A tryptophan in a loop near the start of the chain is the most distinctive residue of this site. The target is a CBS domain protein from Nocardioides, and the tryptophan sits between a greasy patch and a run of acidic residues.

Target sequence: MSPSEVLASELMSWPVVTVDHSCTLQEAIEVLGAEEVGALVVTRHGRPAGVLSERDVVAHLARAADPTHVTAGEAMTDEVVTAPETITLRDAARLLATADVRHLPLTRGDEIVGMLSCRDVVDVLADVRRTGSA

The binder is an 86-residue minibinder that meets the site with its first three strands and the loop after them.

Starting binder: DEDDDFSLRRRVVRFEVDGRIYAYRLFIWTVNGRAGVKPAGRARDEDGDVLPFRDVEVDDYDPERNIVELRLRNDDYDVRVRLRLR

The tryptophan is target W14, which the starting binder touches through R10, R25 and A40. Binder F6, L8 and F27 cover target V6, L11, M12 and V124, while K38, R42 and R44 face the acids D120, D123, E35 and E36. Structures and outcomes here are computed, not measured: each verdict on binding rests on how a structure prediction model rated the interface. Each variant is compared with the parent, meaning the best design so far.

### R11→A with G36→S

Bearing the R11→A and G36→S mutations, the binder is predicted to bind the target more strongly. On strand 1, R11 had only grazed target W14, and A11 does the same. On strand 3, G36 had no steady contact, whereas S36 hydrogen-bonds to target D127. A small polar side chain plausibly suits that acid, though the two mutations were not separated. There were costs nearby: R25 lost its packing on P15, and R34 its bond to the D127 backbone. Both mutations carried forward into the new parent.

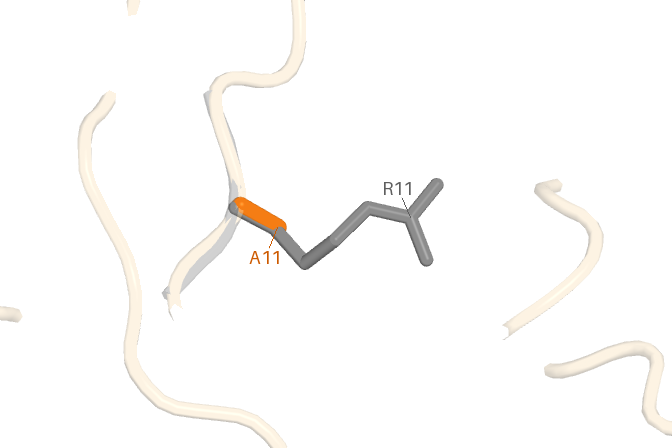
Close-up of R11→A, with the old side chain gray and the new one orange; no target residue lies close enough to be drawn in blue. The close-ups each come from a single predicted structure, whose polar contacts are dashed; only those that persist from model to model count as bonds in the text.

### W29→V, K38→M, A40→L and R44→Y

Relative to the parent, W29→V, K38→M, A40→L and R44→Y together make the predicted interaction with the target far weaker. The binder also settled in a different pose. In the parent, W29 packed on target V124 and bonded to D127, K38 formed salt bridges with D120 and D123, and R44 paired with E35. Now V29 met P3 and L89, M38 lay against L89 and R90, L40 only brushed A97, and Y44 found no steady partner. Losing two positive charges opposite acids probably contributed, but four mutations moved together. The parent stayed.

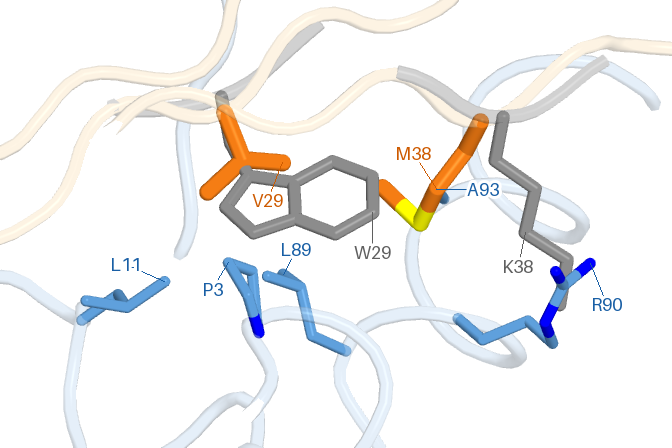
Close-up of K38→M and W29→V, the old binder laid onto the new pose, with target P3, L11, L89, R90 and A93.

### R10→H with R42→N

Re: R10→H and R42→N on this binder, it is predicted to bind the target much more loosely. The model could not place this variant with confidence, so its new contacts cannot be read. The parent's R10, on strand 1, bonded to the backbone of target S9 and packed on E10, M12 and W14. R42, in the loop, bonded to the backbone of A34 and formed a salt bridge with E36. Asparagine carries no charge to pair with E36, a likely part of the loss, but the pair leaves the blame shared. The parent was kept.

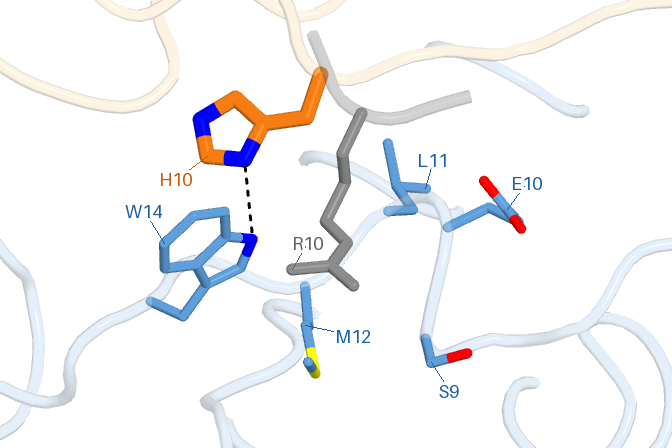
Close-up of R10→H, with target S9, E10, L11, M12 and W14.

### R25→Y, R34→W, K38→Y and R42→N

Bearing R25→Y, R34→W, K38→Y and R42→N, the binder is predicted to bind the target far less strongly. Again no trustworthy placement emerged. Before the change, strand 2's R25 bonded to the backbone of target W14 and packed on its side chain, K38 paired with D120 and D123, and R42 paired with E36. R34 had only a marginal contact with T131. All four mutations remove a positive charge, which probably suits this acid-rich target poorly; which one mattered most is unknown. None was carried forward.

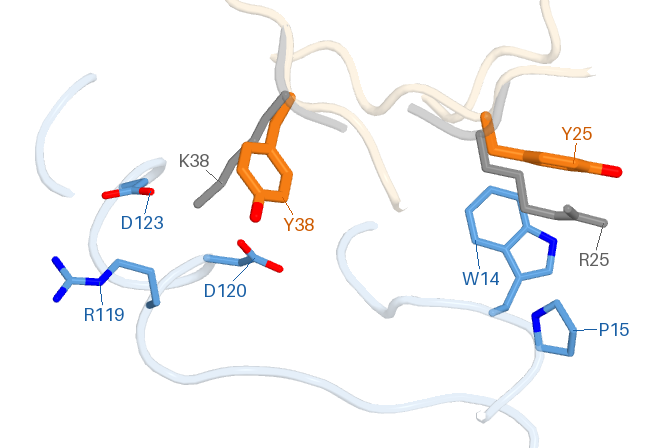
Close-up of K38→Y and R25→Y, laid onto the earlier design's pose, with target W14, P15, R119, D120 and D123.

### R9→Y, S36→A, R42→K and R44→K

Relative to the parent, R9→Y, S36→A, R42→K and R44→K make the predicted interaction with the target weaker, though not drastically so. The lysines kept the charge pairing: K42 with target E36, K44 with E35. K42 did lose the bond to the A34 backbone, and A36 lost the bond to D127. R9 had merely skimmed E10, and Y9 made no steady contact. R34 gained a salt bridge with D127, while A40 lost its contacts with S13 and W14. The missing polar bonds may outweigh the retained charge, but the set cannot be untangled. The parent stood.

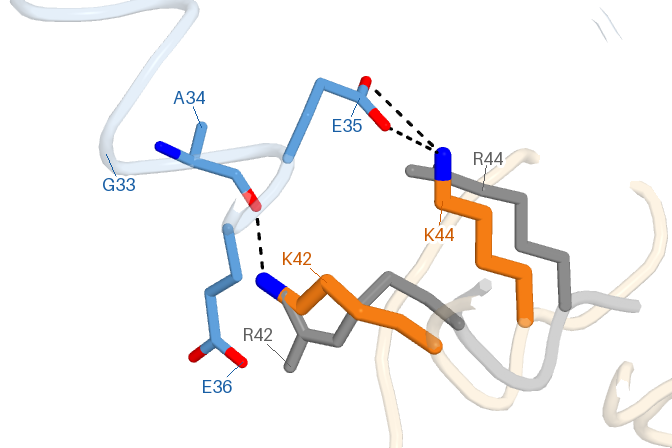
Close-up of R42→K and R44→K, with target G33, A34, E35 and E36.

### F27→W, S36→I, R42→N and R44→L

Re: F27→W, S36→I, R42→N and R44→L on this binder, it is predicted to bind the target much more loosely. The predicted placement was too uncertain to give new contacts. The parent's F27, on strand 2, packed on target L11 and M12; S36 bonded to D127; R42 and R44 paired with E36 and E35. Three of the replacements swap polar or charged groups for ones that cannot make those pairings, a probable cause of trouble. Whether the larger ring at 27 also hurt cannot be told here. The parent was unchanged.

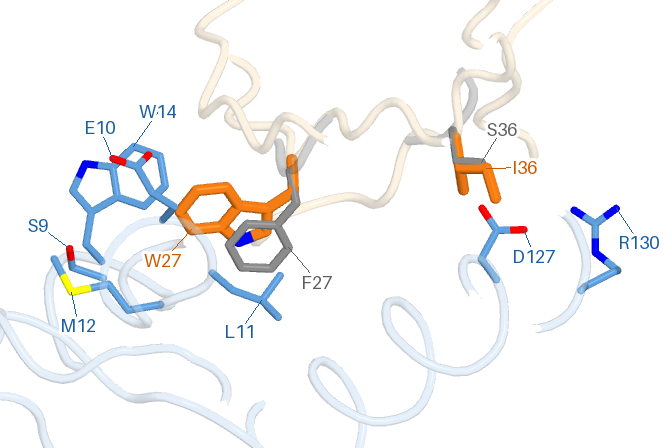
Close-up of F27→W and S36→I, laid onto the earlier design's pose, with target S9, E10, L11, M12, W14, D127 and R130.

### L8→F with F27→I

Bearing L8→F and F27→I, the binder is predicted to bind the target less strongly. F8, on strand 1, kept L8's packing on target V6, E10 and L11 and added V124. I27 held on to L11 but lost M12, and R10 lost M12 as well. Elsewhere R25 gained P15, and A40 traded a backbone bond to S13 for one with W14. With gains and losses this mixed, the contacts do not settle why the prediction fell. Neither mutation was retained.

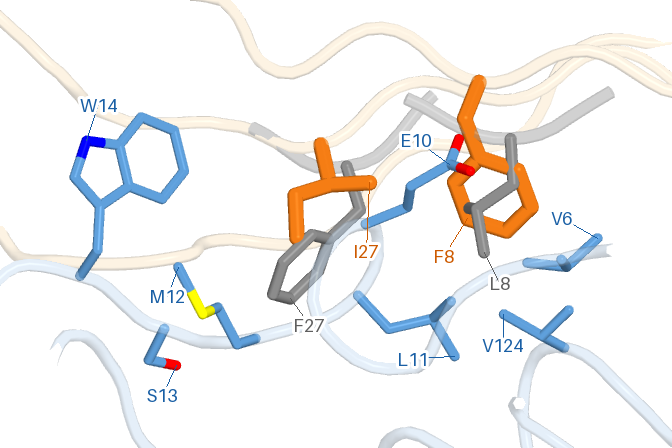
Close-up of L8→F and F27→I, with target V6, E10, L11, M12, S13, W14 and V124.

### F6→H with L8→F

Relative to the parent, F6→H with L8→F makes the predicted interaction with the target far weaker. The variant had no reliable pose. Phenylalanine at 6, on strand 1, had packed on target P3, V6, V124 and V128, with L8 beside it on V6, E10 and L11. Histidine is more polar than phenylalanine and probably a poorer match for that greasy surface. L8→F came along, so the drop is not F6→H's alone. The parent remained in place.

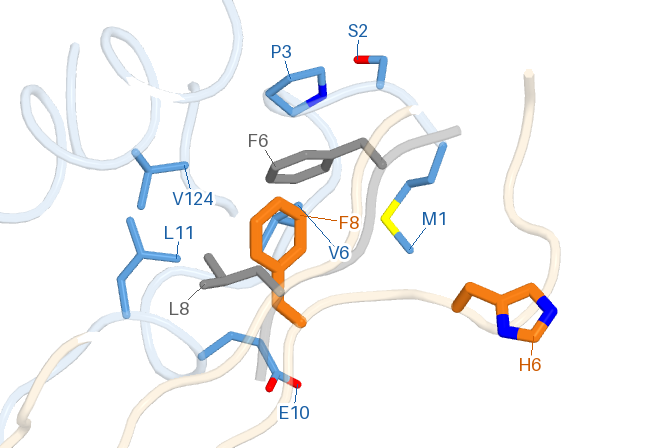
Close-up of L8→F and F6→H, with target M1, S2, P3, V6, E10, L11 and V124.

### F27→A with D55→S

Re: F27→A and D55→S on this binder, it is predicted to bind the target more tightly. A27 still packs on target L11 but gives up M12. Around it, R10 gained backbone bonds with E10 while losing its side-chain bond to the S9 backbone, R25 picked up P15, and A40 lost S13. The smaller side chain may leave room for its neighbors to settle. D55, on strand 4, had no steady target contact, and neither does S55; its share is unknown. Both mutations entered the new parent.

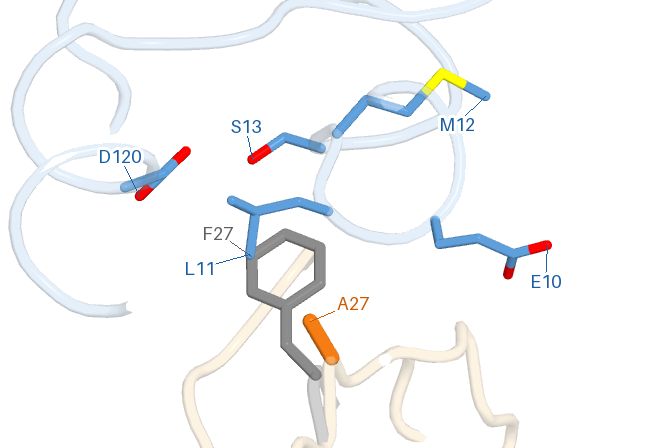
Close-up of F27→A, with target E10, L11, M12, S13 and D120.

### R9→Y, R10→Y, R25→M and A40→L

Bearing R9→Y, R10→Y, R25→M and A40→L, the binder is predicted to bind the target far less strongly. No dependable pose came out. In the parent, R10 packed on target E10 and W14 and held E10 through its backbone, R25 packed on W14 and P15, and A40 shared a backbone bond with W14. R9 had only a faint contact with E10. Three positive charges disappear here, a likely handicap near acidic residues, though A40→L could also matter. The parent carried on.

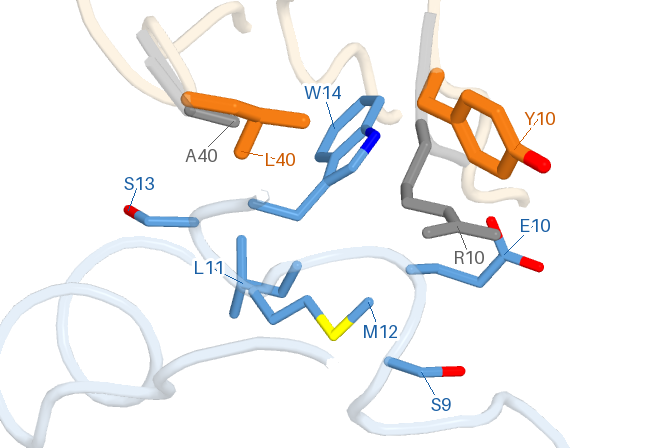
Close-up of R10→Y and A40→L, laid onto the earlier design's pose, with target S9, E10, L11, M12, S13 and W14.

### L8→F with W29→R

Relative to the parent, L8→F with W29→R makes the predicted interaction with the target far weaker. The model gave no firm placement. L8 had packed on target E10 and L11, while W29 on strand 2 packed on D123 and V124 and bonded to D127. Arginine might look attractive beside two acids, but it gives up the tryptophan's broad aromatic surface, which may be what V124 needs. The pairing with L8→F keeps that tentative. The parent was retained.

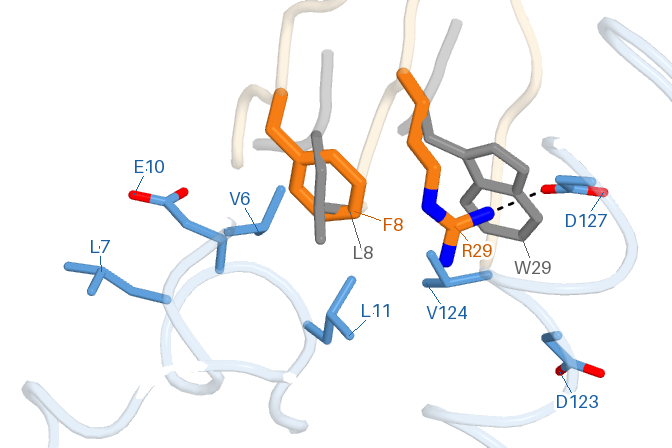
Close-up of L8→F and W29→R, with target V6, L7, E10, L11, D123, V124 and D127.

### R9→M with R10→Y

Re: R9→M and R10→Y on this binder, it is predicted to bind the target much more loosely. The binder moved to a different pose. M9 packed on target D120 and V122; Y10 packed on L96, A97, D100, C118 and V121, bonded to D100, and formed backbone bonds with D120 and V122. The parent's R10 contacts with E10 and W14 were gone. Trading two charged side chains for less polar ones may have favored this other surface. A well-populated set of contacts was not enough, and the parent stayed.

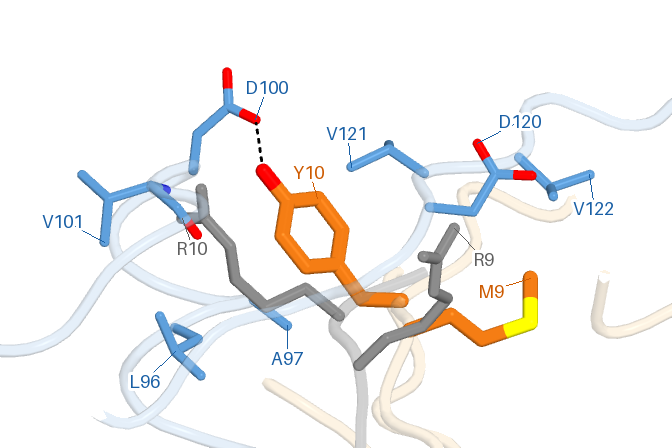
Close-up of R10→Y and R9→M, the old binder laid onto the new pose, with target L96, A97, D100, V101, D120, V121 and V122.

### L26→D with N32→D

Bearing L26→D and N32→D, the binder is predicted to bind the target far less strongly. Its placement was not credible enough to read. L26 had made only a light contact with target W14, but N32, in the loop after strand 2, both bonded to and packed on T131. The variant adds two negative charges facing a site already rich in acids, so repulsion is a reasonable suspicion. The two were not tested apart, and neither went forward.

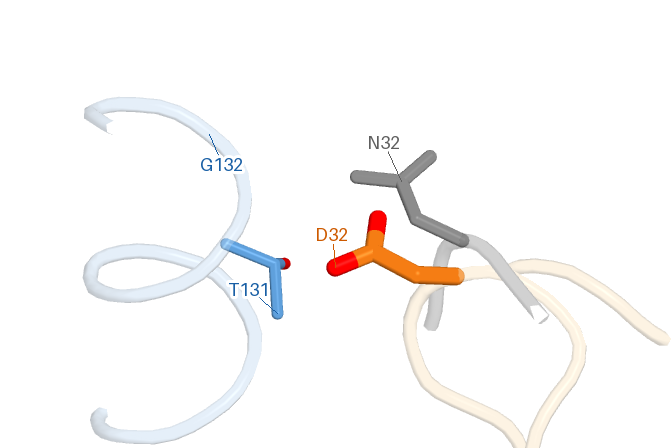
Close-up of N32→D, laid onto the earlier design's pose, with target T131 and G132.

### A27→I with R86→K

Relative to the parent, A27→I with R86→K makes the predicted interaction with the target far weaker. I27 packs on target L11, just as A27 did. The visible losses lie elsewhere: F6 lost its backbone bond with M1 and its packing on S2, and R10 lost a backbone bond with E10, although L8 gained V124. The bulkier side chain may have disturbed those neighbors. Residue 86 touched nothing steadily before or after and kept its charge, so suspicion leans toward A27→I without proof. The parent held.

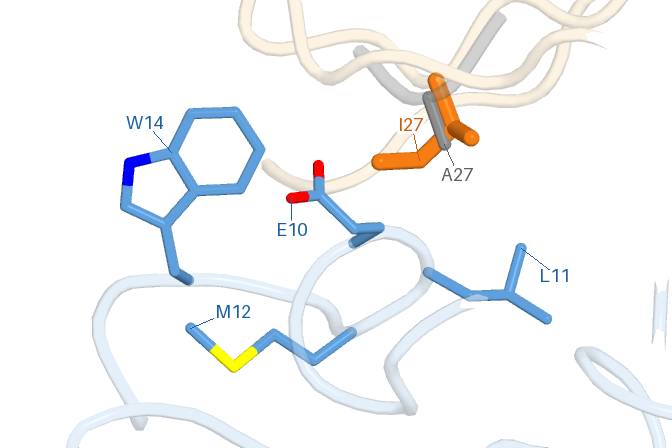
Close-up of A27→I, with target E10, L11, M12 and W14.

### D1→S, G41→S, E57→Y and V58→A

Re: D1→S, G41→S, E57→Y and V58→A on this binder, it is predicted to bind the target more tightly. Few direct contacts changed: S1 just reaches target S133, S41 grazes W14 as G41 did, and positions 57 and 58 remain without steady contacts. K38 shifted instead, losing D123 but gaining bonds to S13 and the L11 backbone. Removing two negative charges may help against an acidic target, but no single mutation can be credited. All four joined the new parent.

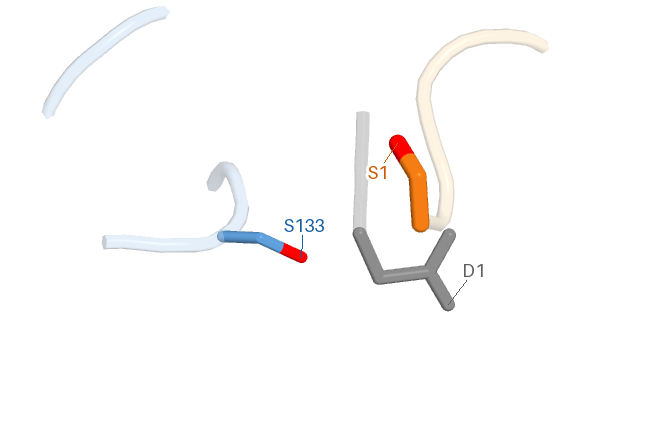
Close-up of D1→S, with target S133.

### F6→D with N32→E

Bearing F6→D and N32→E, the binder is predicted to bind the target far less strongly. F6 had packed on target M1, S2, P3, V6, V124 and V128; D6 barely reaches M1. N32 had bonded to T131 and its backbone, and E32 only skims it. K38 also lost its contacts with L11 and S13, outweighing small gains by L8, R10 and W29. A charged side chain is probably a poor replacement for a greasy ring here, though N32→E shares the blame. The parent was not replaced.

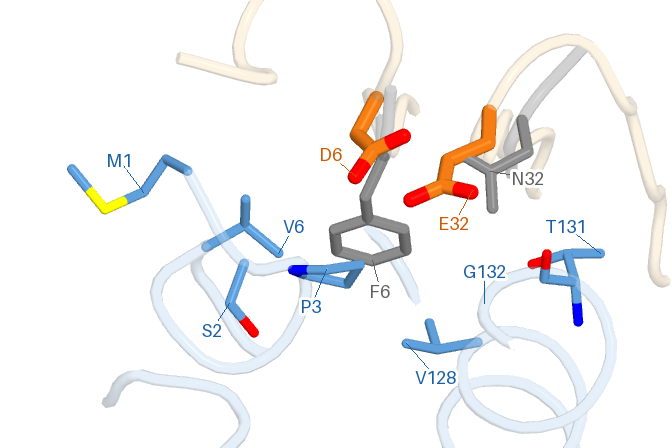
Close-up of F6→D and N32→E, with target M1, S2, P3, V6, V128, T131 and G132.

### The best design and what the site wants

The best design is the parent that entered that last comparison, carrying R11→A, G36→S, F27→A, D55→S, D1→S, G41→S, E57→Y and V58→A. It is predicted to bind far more strongly than the starting binder.

Final binder: SEDDDFSLRRAVVRFEVDGRIYAYRLAIWTVNGRASVKPASRARDEDGDVLPFRSVYADDYDPERNIVELRLRNDDYDVRVRLRLR

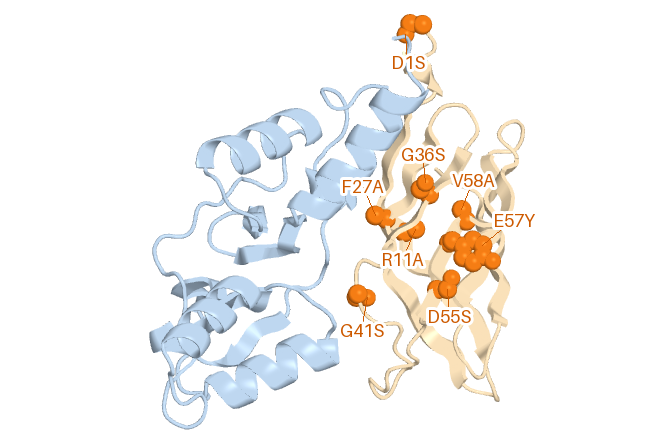
The whole final complex, target pale blue and binder pale orange, with side chains that differ from the start shown as orange spheres.

The predictions favor a greasy aromatic at binder 6, over target P3, V6, V124 and V128; histidine and aspartate both accompanied large losses. They favor leucine at 8, since phenylalanine never appeared in an improved variant, and tryptophan at 29, against V124 and D127. Position 27 seems to want a small side chain over L11: alanine came with a gain, while isoleucine and tryptophan did not.

Positive charge looks valuable at 10 and 25, around W14, and at 38, 42 and 44, facing D120, E36 and E35. Lysine preserved the salt bridges at 42 and 44, yet that variant was still predicted weaker, so arginine remains the safer choice. Small or neutral polar groups fit the edge: serine at 36 for D127, asparagine at 32 for T131.

What to avoid, on these predictions, is acid at 6 or 32, loss of the positive side chains, and extra bulk at 27. Most of these mutations traveled in groups, so each preference is a lead to test singly, not a settled rule.